Researcher: The target is a Fido domain-containing protein from the DPANN group, possibly just one domain of it, and the binder is a 68-residue minibinder.

Target sequence: MLEKNEVIKMKKNGIIILDKEEIIETNKIFNSGKLINESLDFLEAKIKAKKLRKDIKESIAAIACIYWNEIIINHPFIDGNKRTSVEVMLNFLHSNNFRIKCEMNSLIYMSLKIANKDIPQEKLIAWVLEKLEARK

Starting binder: MKKKKKVTEKQLEEAKKIIKDFMERNPELREKGVSDRDIGGLLLKILDDGIFEKKIIEEELYKIAEKN

Folding the sequences together gives this model.
């Protein structure tokens, strides 16, 4: 028997969490997947330690913004960090049966604001939460 | 010696215009499957690299098309 359960999803109180390897594989789609620091380990720990709220949508939005902000800011990969941050955030939402209702252009401009430190984290979370909708 | 400057919205708009004009002049890129998601990903890569040179952006569009 050589079937592997390679797509084991880590969960945190019923929320599916993307692990370090899944983030690396996302970068590998368009880049080398090579890390230049240890920030993904801190990102994983930060999400695992996150105190969740009763409202699942608020928790989902907050975690999505952790992926998005931390990858852009902490620059874990040799290149492609902004694209990886967006794709990881979208993959996280999709895995939890959510999507963000906005155009790709909005994600690009918001990613620029994150990179330039022009948006507080609570405003980013509110922005995502406002556009967050359940998938059918 | 200057430190790396923040990418501005104006620079992003310039990159978008370069892509738009090139896609209009080269409609085969859409026929080969270059999508809006691919274009969005390229813009995010340009923001990462800080590279807004027209020739480089155009080369990347052809690389995306060749993948398809």
């Amino acid at each position: 028997m050589l079937e592997k359960n390679e797509v084991i999803k880590m969960k945190k109180n019923g929320i599916i969490i993307l692990d370090k390897e899944e983030i690396i594989e996302t970068n590998k789609i368009f880049n080398s997947g090579k890390l230049i620091n240890e920030s993904l380990d801190f990102l994983e720990a930060k999400i695992k330690a996150k105190k969740l709220r009763k409202d699942i949508k608020e928790s989902i939005a907050a975690i999505a913004c952790i992926y998005w902000n931390e990858i852009i800011i902490n620059h874990p990969f040799i290149d492609g960090n902004k694209r990886t941050s967006v794709e990881v955030m979208l993959n996280f939402l999709h895995s939890n049966n959510f999507r963000i209702k906005c155009e790709m252009n909005s994600l690009i401009y918001m990613s620029l604001k994150i990179a330039n430190k022009d948006i507080p984290q609570e405003k980013l979370i509110a922005w995502v939460l406002e556009k967050l909708e359940a998938r059918k | 010696m200057k430190k790396k400057k923040k990418v501005t919205e104006k620079q992003l708009e310039e990159a978008k215009k370069i892509i738009k004009d090139f896609m209009e002049r080269n409609p085969e890129l859409r026929e080969k499957g270059v999508s809006d998601r691919d274009i969005g990903g390229l813009l995010l890569k340009i923001l990462d690299d800080g590279i807004f040179e027209k020739k480089i952006i155009e080369e990347e569009l052809y690389k995306i098309a060749e993948k398809n």

What is the site like?

Modeller: It is mostly helical, with hydrophobic target residues such as Val86, Ile108 and Leu112 alongside charged ones such as Lys82, Arg83 and Glu87. Every structure and binding outcome here is computed, not measured.

Researcher: The starting binder is our reference, and each candidate that beats the reference replaces it. What does L47I do?

Modeller: Predicted binding is reduced. In binder helix 3, isoleucine still touches target Lys82 and Leu112, but the backbone hydrogen bond to Lys82 disappears, which may explain the drop.

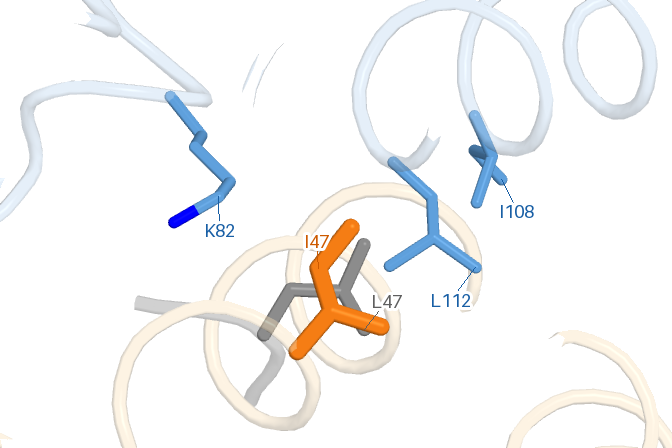
L47I near Lys82, Ile108 and Leu112, with the old side chain gray, the new one orange and target residues blue. The close-ups each come from a single predicted structure, whose polar contacts are dashed; the description keeps to bonds found in a majority of the models.

Researcher: And L12S/E13G/L44D?

Modeller: It scores far below the reference, without a reliable binding pose. Binder Leu12 lay against target Ile108 and Tyr109, Glu13 hydrogen-bonded to Tyr109, and Leu44 met Arg83, Val86 and Ile108. Losing two hydrophobic anchors is a plausible cause, though no single mutation can be blamed.

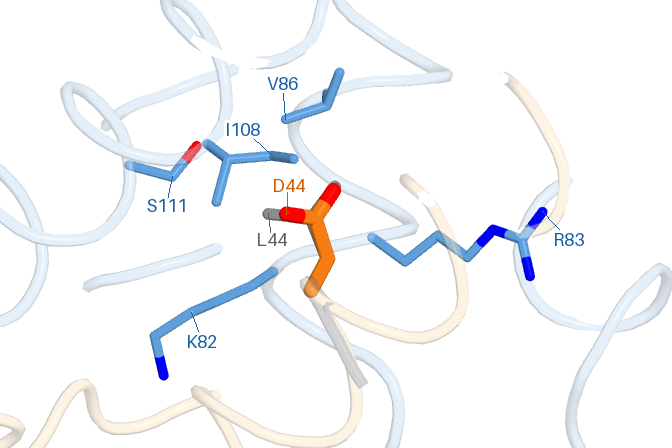
L44D, laid onto the earlier pose, near target Arg83, Val86 and Ile108.

Researcher: What about G41Y?

Modeller: Predicted binding is improved, making this the new reference. The helix 3 glycine only grazed target Arg83. Tyrosine reaches Phe30, Arg83, Val86 and Met104 and hydrogen-bonds to Glu87, apparently filling vacant space with its ring while its hydroxyl finds a polar partner.

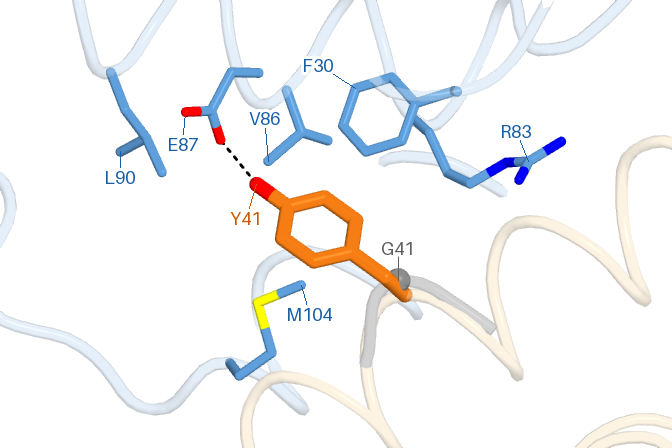
G41Y among target Phe30, Arg83, Val86, Glu87 and Met104.

Researcher: How does K6L/E9L/Y41P fare?

Modeller: It comes out far behind in the prediction, with no dependable pose. Binder Lys6 and Glu9 formed salt bridges with target Asp118 and Lys113, which leucines cannot make. Proline also removes the Tyr41 ring and may distort helix 3.

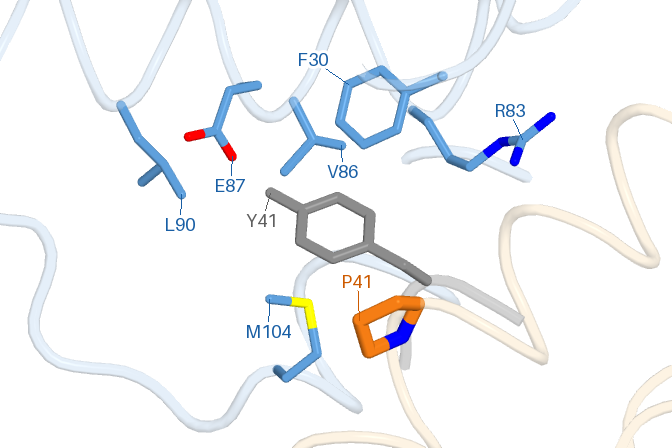
Y41P near target Phe30, Val86, Glu87 and Met104.

Researcher: What happens with L47P?

Modeller: It is predicted to impair binding severely. The position loses target Lys82 and Leu112, while binder Leu44 loses Val86 and Asp48 loses its hydrogen bond to the Lys82 backbone. Proline probably disturbs the helix that presents all three binder residues.

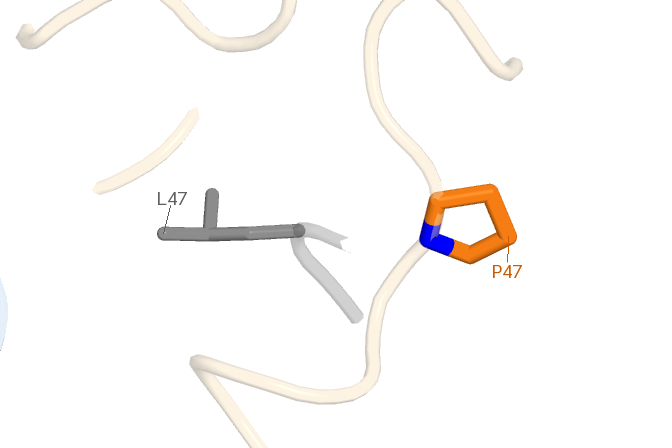
L47P, with the old binder laid onto the new pose and no target residue close enough to draw.

Researcher: And V7F/Y41L/K45W?

Modeller: Predicted binding is greatly reduced. Binder Phe7 keeps valine's backbone hydrogen bond to target Asn116 but loses Leu112. Of the tyrosine's partners, Leu41 retains only Phe30, while Trp45 touches Arg83 as lysine did. The lost contacts suggest that fit matters more than hydrophobicity alone.

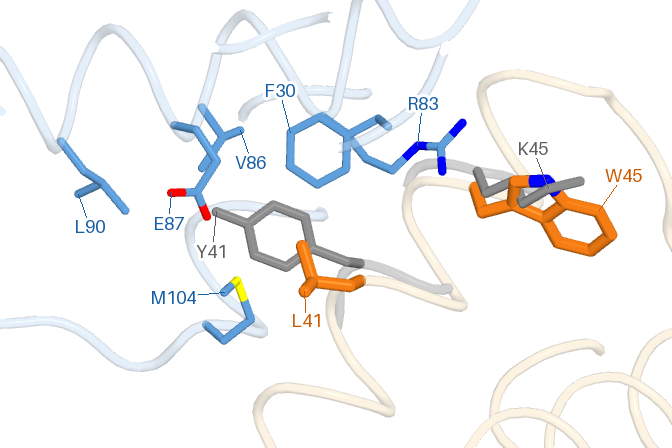
Y41L and K45W near target Phe30, Arg83, Val86 and Glu87.

Researcher: What does L44Y give?

Modeller: It scores far below the reference, and its placement is uncertain. Binder Leu44 nestles among target Arg83, Val86 and Ile108, a space that seems too tight for a hydroxyl-bearing ring.

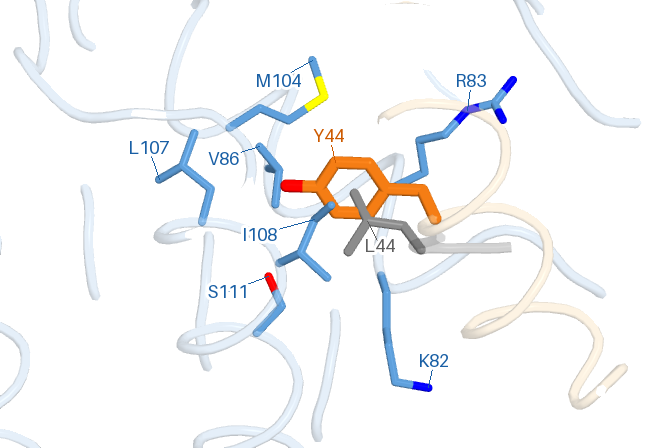
L44Y beside target Arg83, Val86 and Ile108.

Researcher: How about L12E?

Modeller: Predicted binding falls sharply. The helix 1 leucine covered target Ile108 and Tyr109, whereas glutamate only brushes Tyr109. Binder Lys6 and Val7 also lose contacts with Asn116 and Leu112. Despite some gains along helix 3, a charge on this hydrophobic patch appears to loosen the binder's N-terminal end.

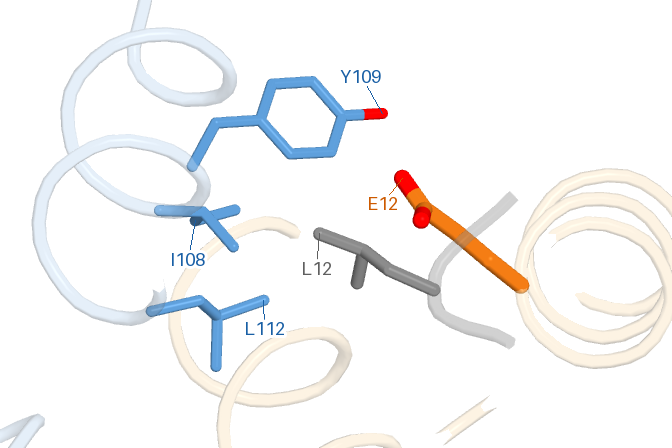
L12E near target Ile108, Tyr109 and Leu112.

Researcher: And K6N/E13R/G40A?

Modeller: It comes out behind in the prediction. Binder Asn6 hydrogen-bonds to target Asn116 and the Ala115 backbone, but lacks lysine's salt bridge to Asp118. Position 13 hardly meets Tyr109 either way, and Ala40 sits more closely against Met104 and Ile108 than glycine did. The missing salt bridge may matter, but it is not isolated.

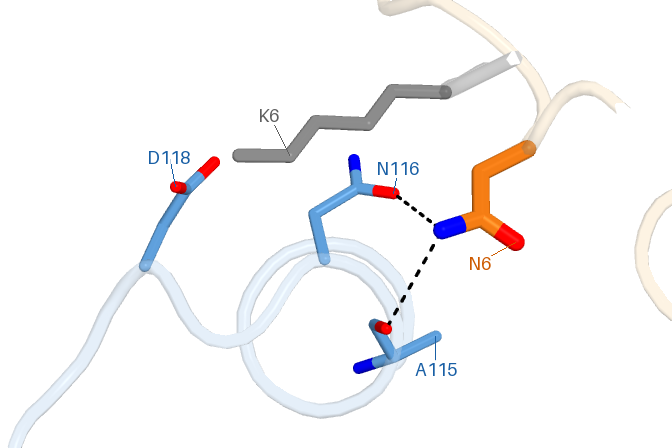
K6N near target Ala115, Asn116 and Asp118.

Researcher: What about L43Y/L44F/D48W?

Modeller: Predicted binding is much reduced, and no trustworthy pose emerges. Both binder leucines touched target Ile108, and Asp48 formed a salt bridge and a hydrogen bond with Lys82. The aromatic rings probably crowd this face of helix 3, besides removing that charge pair.

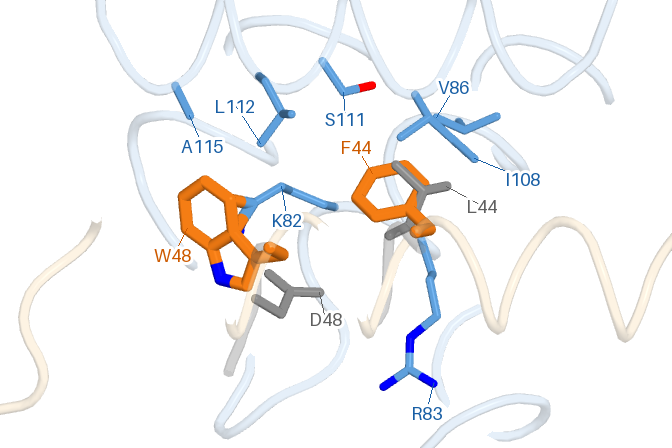
L44F and D48W near target Lys82, Arg83, Val86 and Ile108.

Researcher: How does K6E/K16Y/D48L compare?

Modeller: It scores well below the reference, with no convincing pose. Binder position 6 now carries the same charge as its former partner, target Asp118. Tyrosine replaces a lysine that hydrogen-bonded to Asn105, and Leu48 cannot form a salt bridge with Lys82. Any of these could contribute.

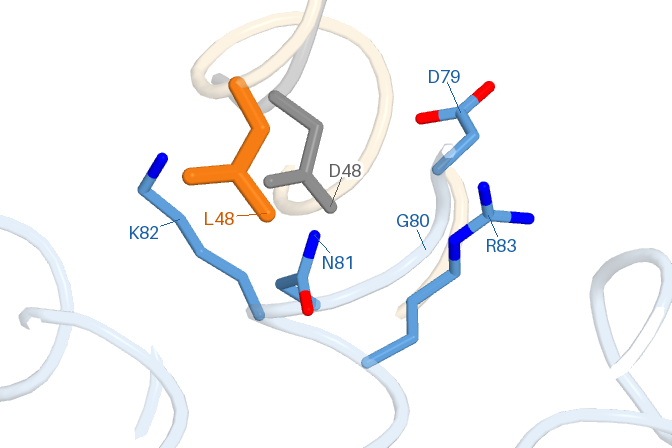
D48L, laid onto the earlier pose, near target Asp79, Gly80 and Lys82.

Researcher: And D48R alone?

Modeller: It is predicted to impair binding heavily, leaving the pose unresolved. Although binder Asp48 lies near the like-charged target Asp79, its pairing with Lys82 seems more important. Arginine would put a long, positive side chain beside that lysine.

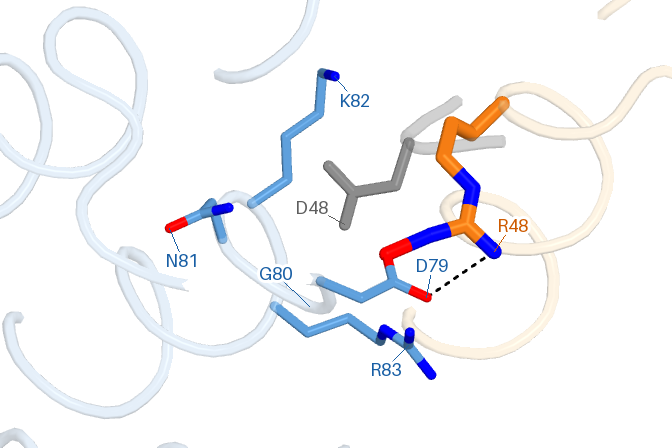
D48R near target Asp79, Lys82 and Arg83.

Researcher: What does K16I do?

Modeller: It comes out ahead in the prediction and becomes the reference. This helix 1 position gives up its hydrogen bond to target Asn105 but stays against Tyr109, which binder Glu13 now also contacts more fully. A compact nonpolar side chain may suit that ring better than lysine does.

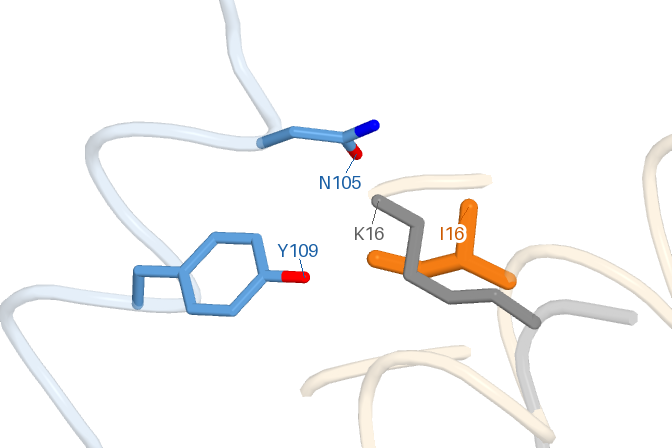
K16I beside target Asn105 and Tyr109.

Researcher: And V7I/L47I/Y62K?

Modeller: Predicted binding is improved, so all three mutations carry forward. Binder Ile7 keeps target Leu112 and Asn116, Ile47 keeps Lys82 and Leu112, and position 62 in helix 4 has no lasting target contact before or after. Binder Leu44 gains Lys82, while Asp48 loses contacts with Gly80, Arg83 and the Lys82 backbone. L47I alone scored below the starting design, so either its partners or the changed background may account for the difference.

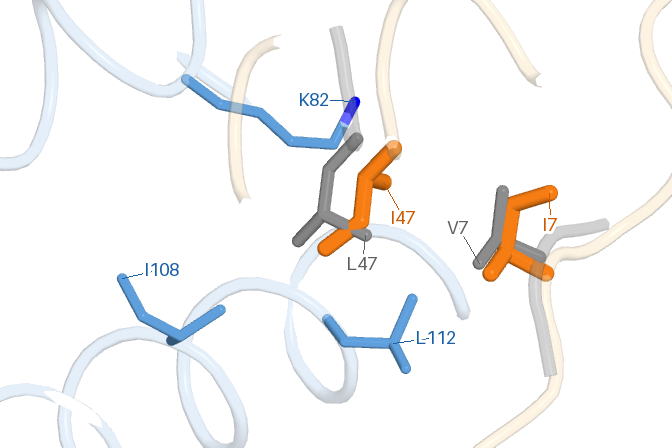
L47I and V7I, with target Lys82, Ile108 and Leu112.

Researcher: What about F52L?

Modeller: It scores below the reference. Neither side chain in this binder loop engages the target consistently. Yet binder Lys6, Ile7 and Glu9 lose contacts with target Asn116, Leu112 and Tyr109, respectively, while Arg37 gains Met104. Phenylalanine may support the binder's own fold.

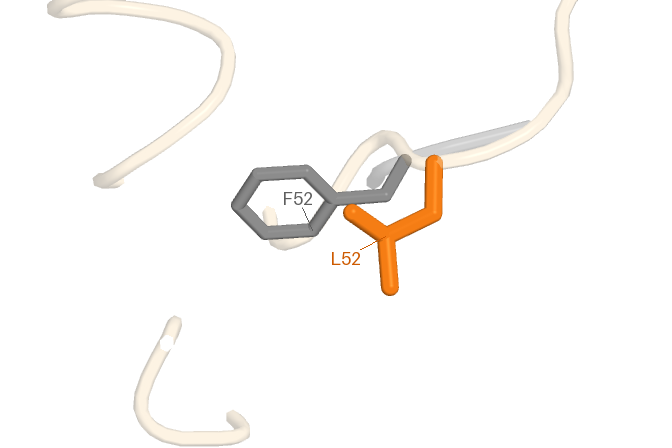
F52L, with no target residue close enough to draw.

Researcher: And K5E/S35T/I46L?

Modeller: Predicted binding is essentially unchanged, and the reference stays. None of these positions, two in loops and one in helix 3, holds a persistent target contact. Binder Lys6 loses its hydrogen bond to the target Asn116 backbone, at no evident cost.

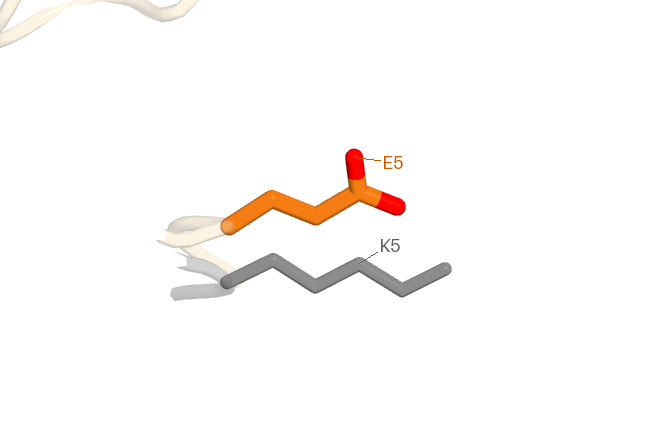
K5E from the triple mutant, with no target residue close enough to draw.

Researcher: How about K5E by itself?

Modeller: It comes out about level in the prediction and is not kept. This loop position stays clear of the target, which probably explains why it tolerates charge reversal.

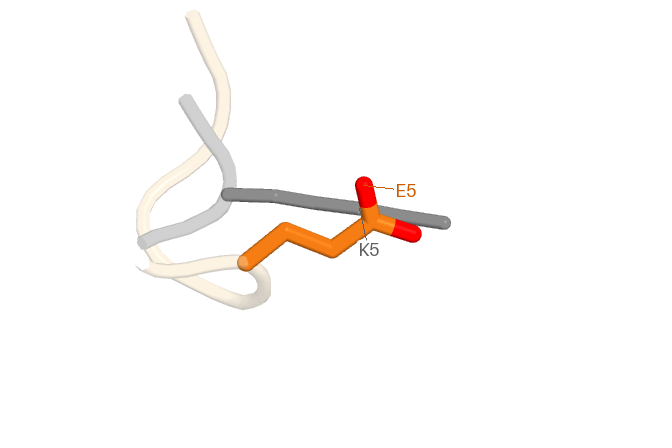
K5E alone, with no target residue close enough to draw.

Researcher: What happens with E9M/Y41Q/I47W?

Modeller: Predicted binding is drastically reduced, without a credible pose. Methionine cannot keep binder Glu9's salt bridge to target Lys113, glutamine lacks Tyr41's broad ring, and tryptophan may be too large beside Lys82 and Leu112. Their separate effects are unknown.

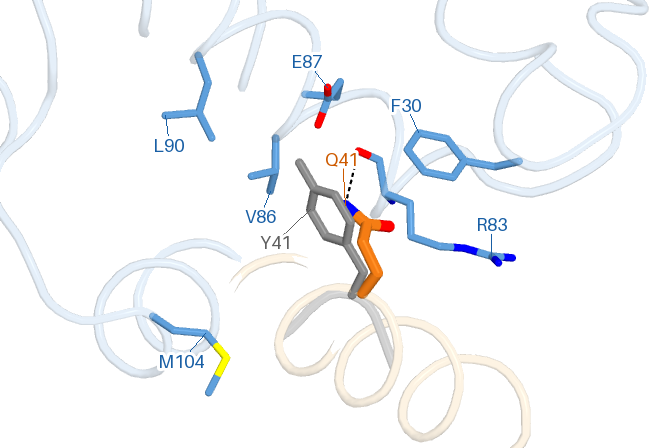
Y41Q near target Phe30, Arg83, Val86, Glu87 and Met104.

Researcher: Which design is best overall?

Modeller: The one carrying V7I/K16I/G41Y/L47I/Y62K. It comes out far ahead of the start in the prediction, with a confidently modelled interface.

Final binder: MKKKKKITEKQLEEAIKIIKDFMERNPELREKGVSDRDIGYLLLKIIDDGIFEKKIIEEELKKIAEKN

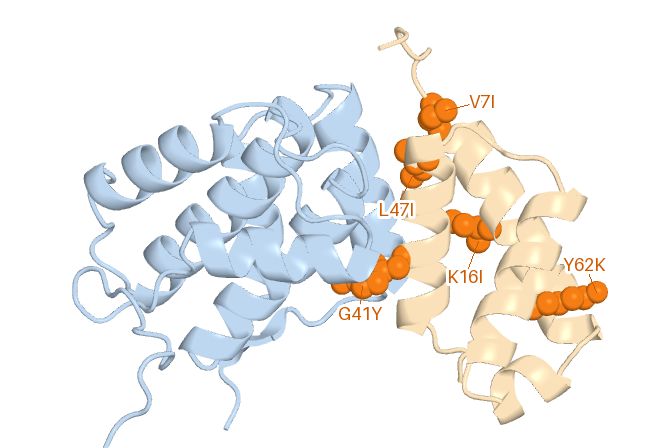
The final complex, with the target pale blue, the binder pale orange and the changed side chains as orange spheres.

Researcher: So what does this target want from a binder?

Modeller: The predictions favor an intact helix 3 with tyrosine at binder position 41, spanning target Phe30, Val86 and Met104 and hydrogen-bonding to Glu87. They favor leucine at 44 against Val86 and Ile108, a similarly sized aliphatic residue at 47, and aspartate at 48 paired with Lys82. Aliphatic residues at binder positions 7, 12 and 16 cover target Leu112, Ile108 and Tyr109. Binder Lys6 meets target Asn116 and Glu9 pairs with Lys113, though neither is varied alone. Phe52 seems worth keeping for indirect support. The predictions argue against proline in helix 3, aromatic bulk at 44, negative charge at 12 and positive charge at 48.